Client: The target is the KfrA N-terminal DNA-binding domain-containing protein from bacteria: MGRNAAHRKAKRLPVSNRKEKLHALMRGMIERSFPGKHGLAAAEVESWISGKEVQLEQADKGAFSRKFHGSRDWSFLDVLAMQSLAGSTRITDAFEDEVEASPADTLSTLQHASHLLKESGEAVNALMSLESGDGDISETRAELIEAREAVEMALASLNAKAPSPAPVAPMQRRAG

The starting binder is: MSSRRSRREERRRERRELREMIEEYIKDLKEFDKMMKKNGLDDKSISSLIRILIIALKKMIPHF

Predicted starting complex, target first:
Amino acid sequence: MGRNAAHRKAKRLPVSNRKEKLHALMRGMIERSFPGKHGLAAAEVESWISGKEVQLEQADKGAFSRKFHGSRDWSFLDVLAMQSLAGSTRITDAFEDEVEASPADTLSTLQHASHLLKESGEAVNALMSLESGDGDISETRAELIEAREAVEMALASLNAKAPSPAPVAPMQRRAG
Amino acid sequence: MSSRRSRREERRRERRELREMIEEYIKDLKEFDKMMKKNGLDDKSISSLIRILIIALKKMIPHF
Repeated sequence: MGRNAAHRKAKRLPVSNRKEKLHALMRGMIERSFPGKHGLAAAEVESWISGKEVQLEQADKGAFSRKFHGSRDWSFLDVLAMQSLAGSTRITDAFEDEVEASPADTLSTLQHASHLLKESGEAVNALMSLESGDGDISETRAELIEAREAVEMALASLNAKAPSPAPVAPMQRRAG
Repeated sequence: MSSRRSRREERRRERRELREMIEEYIKDLKEFDKMMKKNGLDDKSISSLIRILIIALKKMIPHF
């Protein structure tokens, strides 16, 4: 019971955890739709938002890159644009669960690890099938995207559970 | 024009993309293993499975 009480106190997740979740989902969607072509993704997103054709040279690739790497937040319109370009509602679906009054933590850290290992096994199986000539490249790619999303979600879970450095005085003066 | 040629070219592009995805996934698995240890969740079984997965993934890269 005391551990449950401490867990419930930590139930207020850091804001960065939800930001990390959004960034993980946006990265996955961008990589799936524009692999290796983030400049083109920037132009397509800007075009969708503005309603005007934005060419690759005109796109603000720096701002897009900062959002992609997590140093800037995605706007709501960025999310809508990417979902429209990808034909998917995966991002808004993932956040719908956060609106529901259900147990806030959907998976424990060990459940995240178990899920990650399961998805990894499926990805390896798909790769082995592809190598032997029995596989499907599109299915293998989809399994890899799912596996990577699973590991990013597992990492986000660990960041949410990591204790604040407050128990160790700020600006620790250990040698180093 | 040929649907056979178009499918073959698409497969080559997808295979190259898969190789890149595998490499990024390996980096994420290593990061997860590190973070598990930092959080006191140093489970030998999970760590061993992650390392076996990384070995398997690395062996797949040359085939793509």

Consultant: Every structure and binding effect here is predicted from computer models, not measured.

Client: What does swapping the binder's Leu29Phe/Phe64His do?

Consultant: Leu29 touches target Leu116, and Phe64 rests against target Leu127 and Leu130. The pair is predicted to impair binding, so the starting design remains the current lead. No reliable bound arrangement emerges. Crowding at 29 or lost hydrophobic contact at 64 could be responsible.

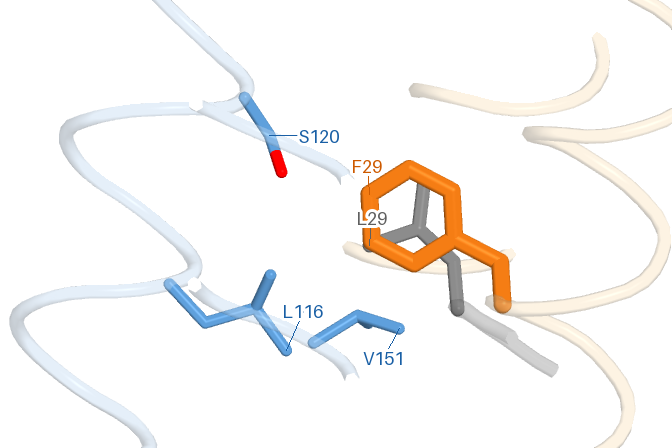
Leu29Phe is shown near target Leu116, Ser120 and Val151, with the old side chain gray, the new one orange and target residues blue. Each close-up shows one of several predicted models, with close polar atoms joined by dashes; the text counts only contacts that most of the models share.

Client: And Asp43Asn?

Consultant: Asp43 sits in the loop between the binder's helices, without lasting target contact. Predicted binding is unchanged, and the swap is dropped. Asn also stays clear of the target, so the charge probably matters little.

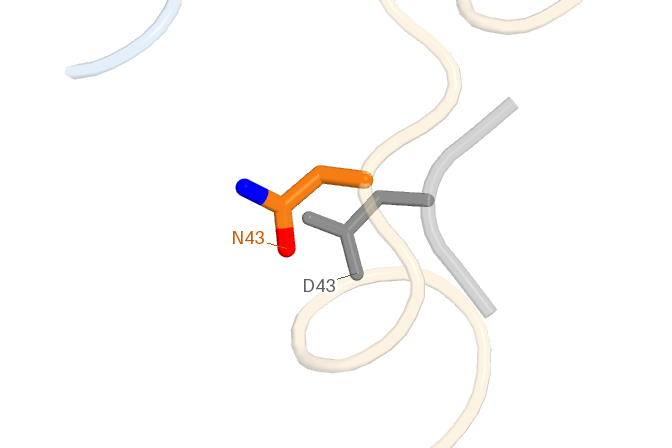
Asp43Asn is shown with no target residue close enough to draw.

Client: What about Met35Lys?

Consultant: Met35, in the first helix, lies against target Leu158. The design scores level with the current lead, so Met stays. Lys hydrogen-bonds to target Asn159 instead, perhaps trading a hydrophobic contact for a polar one of similar worth.

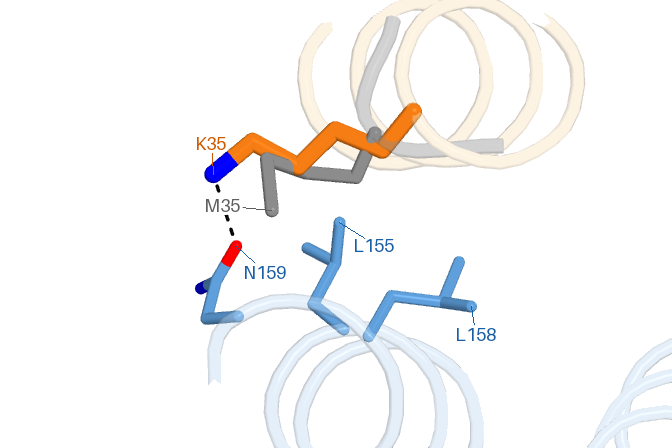
Met35Lys is shown with target Leu155, Leu158 and Asn159.

Client: How does Tyr25Ala/Met36Pro fare?

Consultant: Tyr25 contacts target Leu116, Ser120, Ala147, Arg148 and Val151, and hydrogen-bonds to Ser120, while Met36 touches target Leu158. Predicted affinity falls, and neither swap is kept. The binder's placement becomes uncertain. Ala removes a ring and its hydroxyl, and proline can disrupt a helix, so either could explain it.

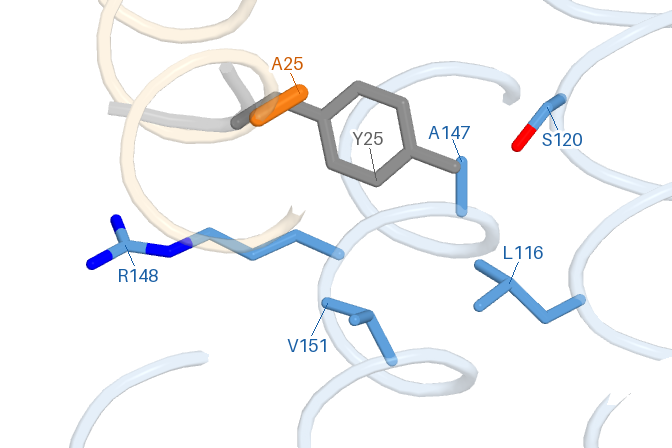
Tyr25Ala, laid onto the earlier design's pose, is shown with target Leu116, Ser120, Ala147, Arg148 and Val151.

Client: What happens with Met21His/Phe32Ser?

Consultant: Met21 meets target Arg141 and Leu144, and Phe32 nestles among target Ala113, Leu116, Ala154, Leu155 and Leu158. This design scores far below the current lead and is discarded. It has no dependable docked position. Both swaps put polar groups against nonpolar surface, a likely cost, though their shares can't be separated.

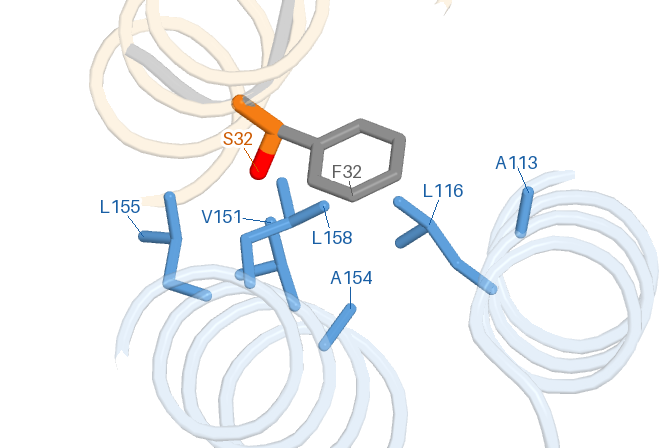
Phe32Ser, laid onto the earlier design's pose, is shown with target Ala113, Leu116, Val151, Ala154, Leu155 and Leu158.

Client: And Ile22Ala?

Consultant: Ile22, in the first helix, bridges target Leu127 and Leu144. Predicted binding is sharply reduced, so Ile stays. The model no longer places the binder with confidence. Ala is presumably too short to fill the space between those leucines.

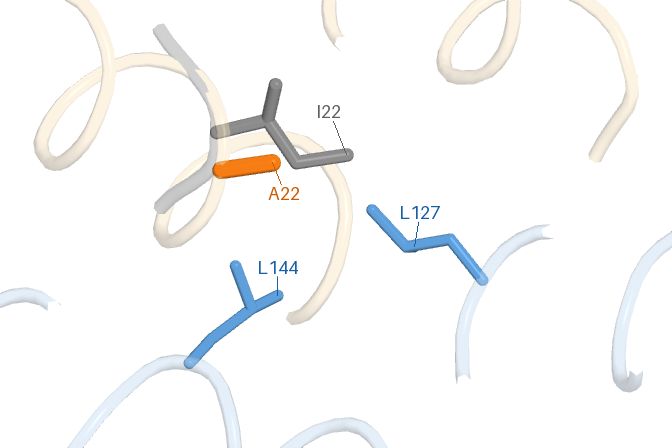
Ile22Ala, laid onto the earlier design's pose, is shown with target Leu127 and Leu144.

Client: What does Glu14Ile do?

Consultant: Glu14, earlier in that helix, only grazes target Ile137. The swap is expected to reduce affinity and is not kept. The bound arrangement becomes unclear, which so faint a contact doesn't explain.

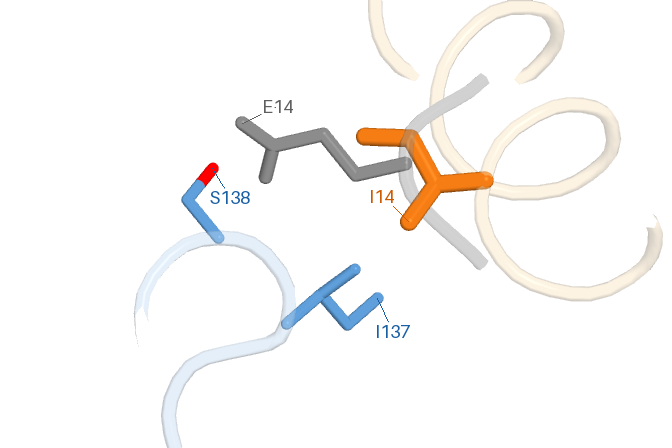
Glu14Ile is shown with target Ile137 and Ser138.

Client: How about Phe64Leu?

Consultant: Phe64, the binder's last residue, covers target Leu127 and Leu130. Predicted affinity holds steady, and Phe is retained. Leu reaches only Leu127, suggesting that a smaller hydrophobic side chain suffices here.

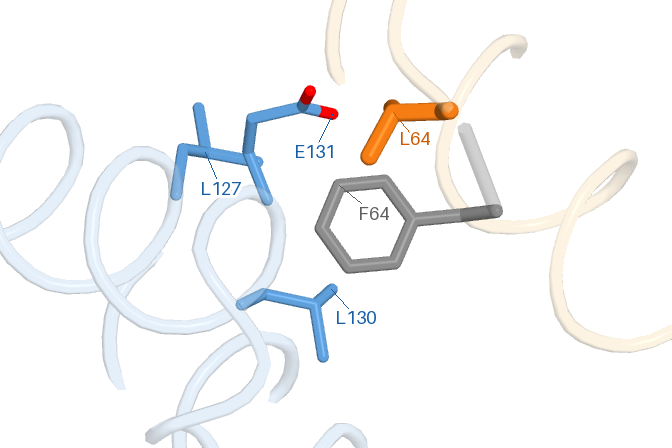
Phe64Leu is shown with target Leu127, Leu130 and Glu131.

Client: What about Glu24Val/Leu49Lys?

Consultant: Glu24 lies along target Arg148 and forms a salt bridge with it, while Leu49, in the second helix, touches target Leu117. Predicted binding is greatly improved, making this the current lead. Val keeps contact with Arg148 without the salt bridge, Lys still meets Leu117, and binder Leu18 gains target Ile137. The hydrocarbon stems of Arg and Lys can make nonpolar contacts, but that hardly explains so large a gain, and neither swap can be credited alone.

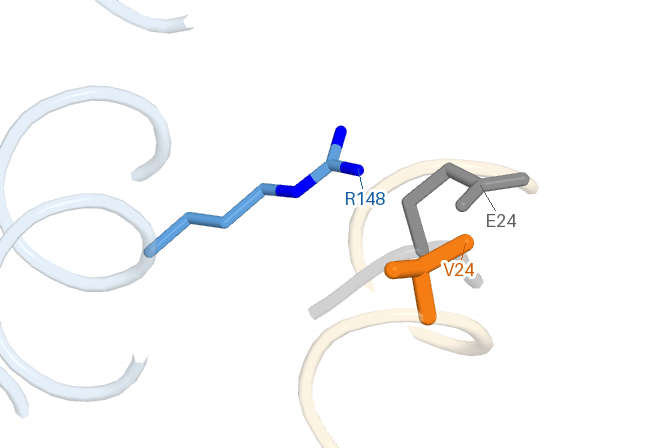
Glu24Val is shown with target Arg148.

Client: On that background, what does Leu53Thr do?

Consultant: Leu53, in the second helix, presses against target Ser120. Predicted affinity rises, and the swap joins the current lead. Thr only brushes target Ser120 and Val124, while binder Ala56 now reaches Val124. A smaller side chain may let the helix settle closer.

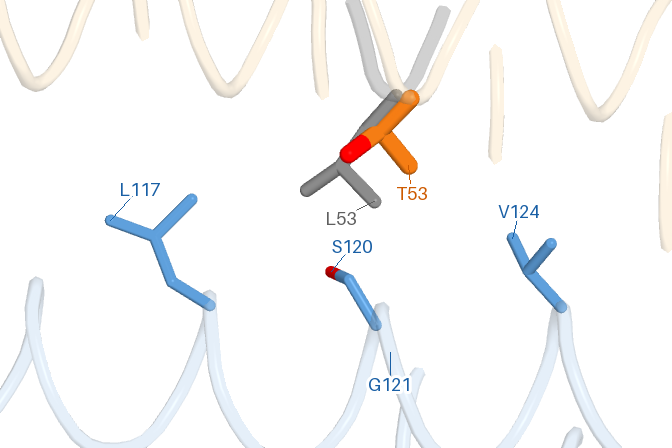
Leu53Thr is shown with target Leu117, Ser120, Gly121 and Val124.

Client: And Phe32Leu?

Consultant: Phe32 still spans target Ala113, Leu116, Ala154, Leu155 and Leu158. The swap is predicted to impair binding severely, so Phe stays. Leu keeps only Ala154 and Leu155, although binder Met36 picks up Ala113. Hydrophobicity alone seems insufficient: the pocket apparently needs the ring's size and shape, which also fits the earlier design containing Ser32.

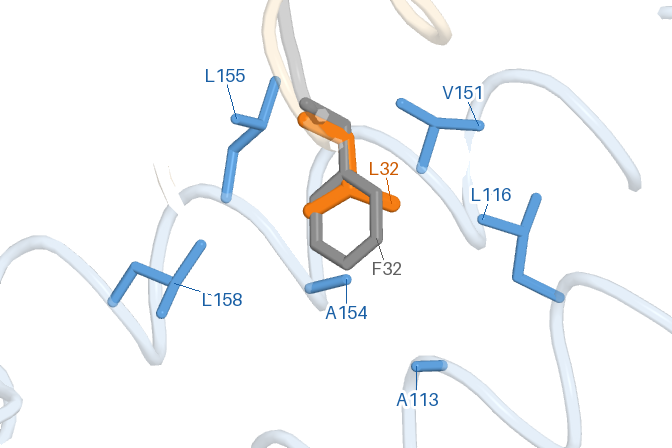
Phe32Leu is shown with target Ala113, Leu116, Val151, Ala154, Leu155 and Leu158.

Client: How does Glu31Val fare?

Consultant: Glu31 leans on target Leu155. The design scores about the same as the current lead and is set aside. Val makes only marginal contact with Leu155, so that contact probably contributes little.

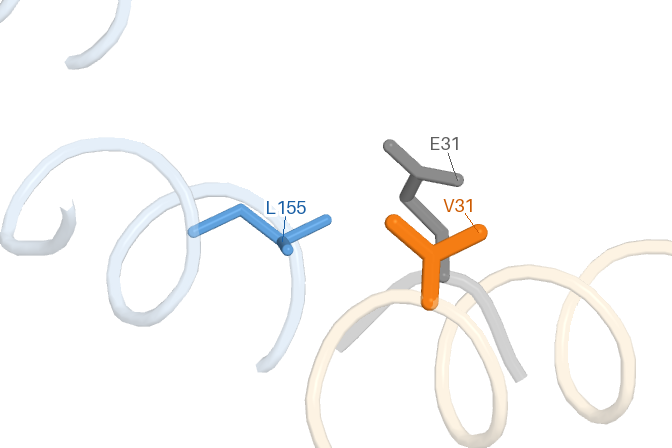
Glu31Val is shown with target Leu155.

Client: What about Arg15His?

Consultant: Arg15, in the first helix, skims target Ile137. Predicted binding is unchanged, and Arg remains. His touches Ile137 just as lightly, as one might expect at the fringe of an interface.

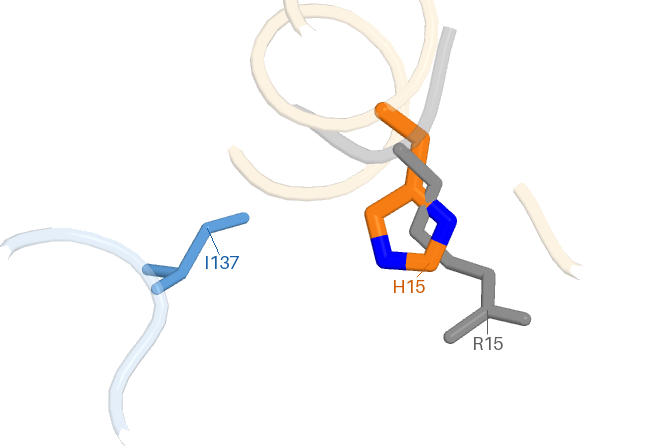
Arg15His is shown with target Ile137.

Client: And Met21Phe?

Consultant: In the current lead, Met21 contacts target Arg141, Leu144 and Ile145. Expected affinity stays level, so the swap isn't adopted. Phe meets target Leu144 and Arg148, while binder Leu18 loses target Arg141 and binder Ile22 loses target Leu144. The ring seems to redistribute contacts without a net gain.

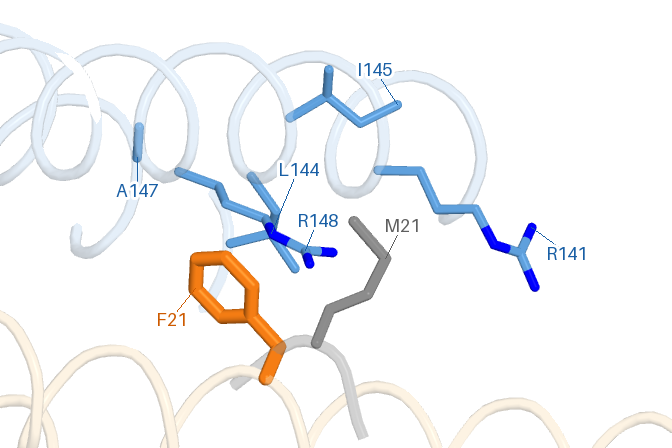
Met21Phe is shown with target Arg141, Leu144, Ile145, Ala147 and Arg148.

Client: What happens with Asp28Leu?

Consultant: Asp28 touches target Val151 and sits near the similarly charged target Glu152. This design scores above the current lead and replaces it. Leu lies against target Arg148, Val151 and Glu152. Removing repulsion and adding nonpolar contact probably outweigh the losses elsewhere: binder Tyr25 and Leu29 leave target Leu116, and binder Met21 leaves target Ile145.

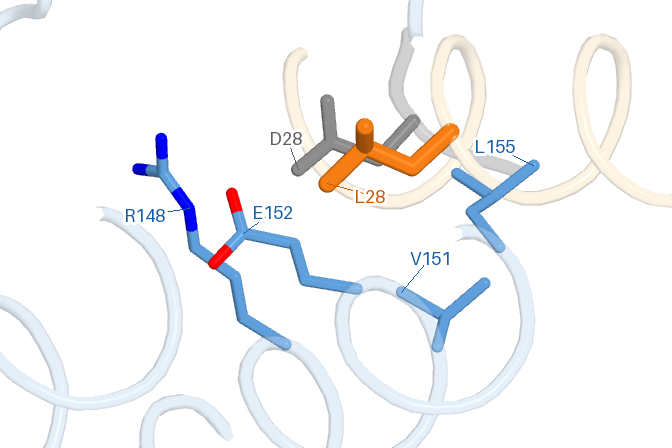
Asp28Leu is shown with target Arg148, Val151, Glu152 and Leu155.

Client: How about Asn39His?

Consultant: Asn39, at the end of the first helix, touches target Leu158. Predicted binding is unaffected, and Asn stays. His keeps that contact and hydrogen-bonds to the Leu158 backbone as the binder shifts position. An exposed hydrogen bond may add little because water competes for it.

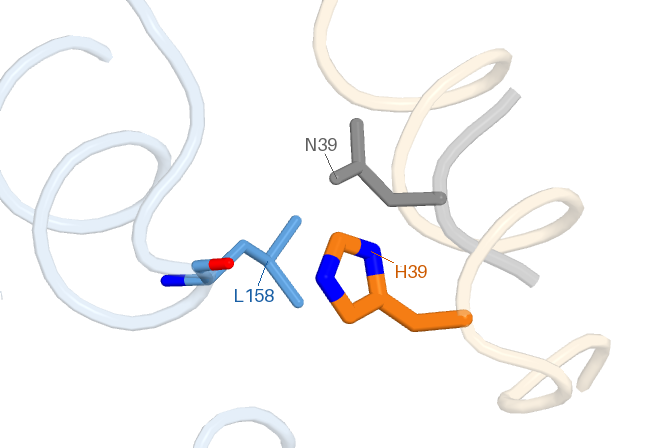
Asn39His is shown with target Leu158.

Client: And Leu18Val/Leu41Phe?

Consultant: Leu18 contacts target Ile137, Thr140 and Arg141, and Leu41, in the loop, meets target Thr109. The pair scores on a par with the current lead and is not kept. The binder moves, with Val retaining only Ile137 and Phe adding target Leu158. A loss and a gain may cancel, or both swaps may be neutral.

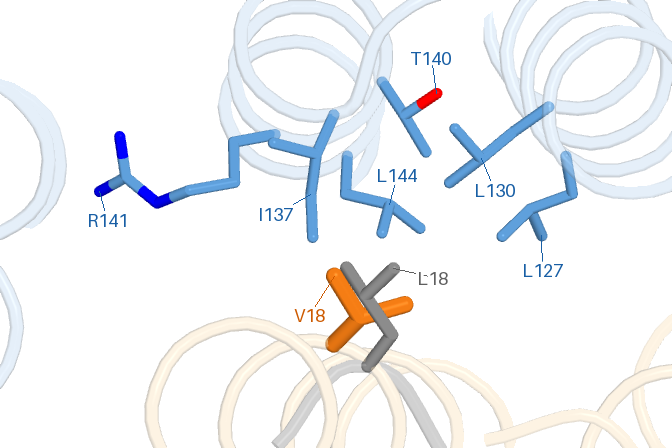
Leu18Val is shown with target Leu127, Leu130, Ile137, Thr140, Arg141 and Leu144.

Client: What does Glu31Arg do?

Consultant: Glu31 still rests on target Leu155. Predicted affinity is about the same, so Glu remains. Arg touches Leu155 too. With Val also tolerated, charge seems unimportant here.

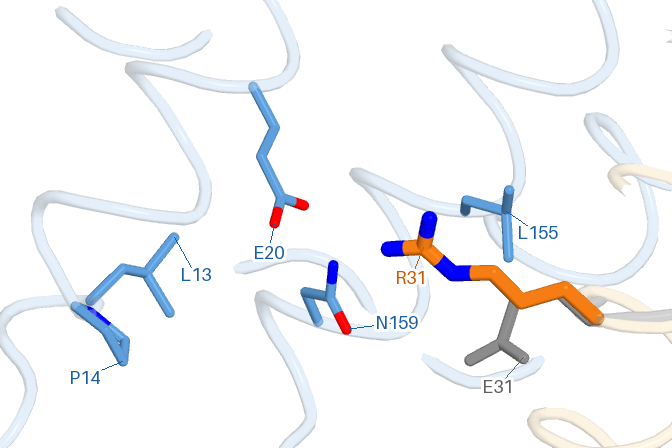
Glu31Arg is shown with target Leu13, Pro14, Glu20, Leu155 and Asn159.

Client: Which design is best overall?

Consultant: The one carrying Glu24Val/Asp28Leu/Leu49Lys/Leu53Thr. Its interface is confidently modelled, and its predicted binding is far better than the starting design's. Its sequence is: MSSRRSRREERRRERRELREMIEVYIKLLKEFDKMMKKNGLDDKSISSKIRITIIALKKMIPHF

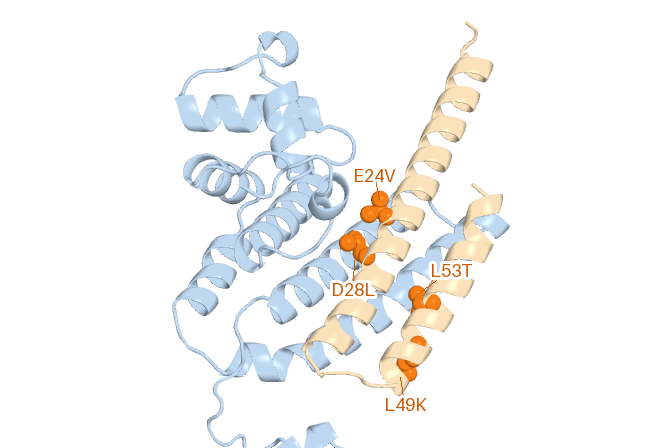
The final complex is shown with the target pale blue, the binder pale orange and side chains that differ from the start as orange spheres.

Client: So what does this target want from a binder?

Consultant: The predictions favor well-fitted hydrophobic side chains along its helices. The clearest needs are Phe32 in the pocket around target Leu116, Leu155 and Leu158, and a bulky aliphatic residue such as Ile22 between target Leu127 and Leu144. Tyr25, hydrogen-bonded to target Ser120, also looks central, though its evidence comes from a paired swap.

They favor nonpolar Leu28 beside target Val151 and Glu152, small Thr53 facing target Ser120, and Val24 together with Lys49, even without the Glu24 salt bridge. Binder positions 15, 31, 35, 39 and 43 tolerate the alternatives tried, while 21 and 64 each accept another hydrophobic residue.

They argue against shrinking binder residues 22 or 32, placing an acid near target Glu152, or putting Ile at binder position 14. Extra hydrogen bonds at the rim bring no predicted gain.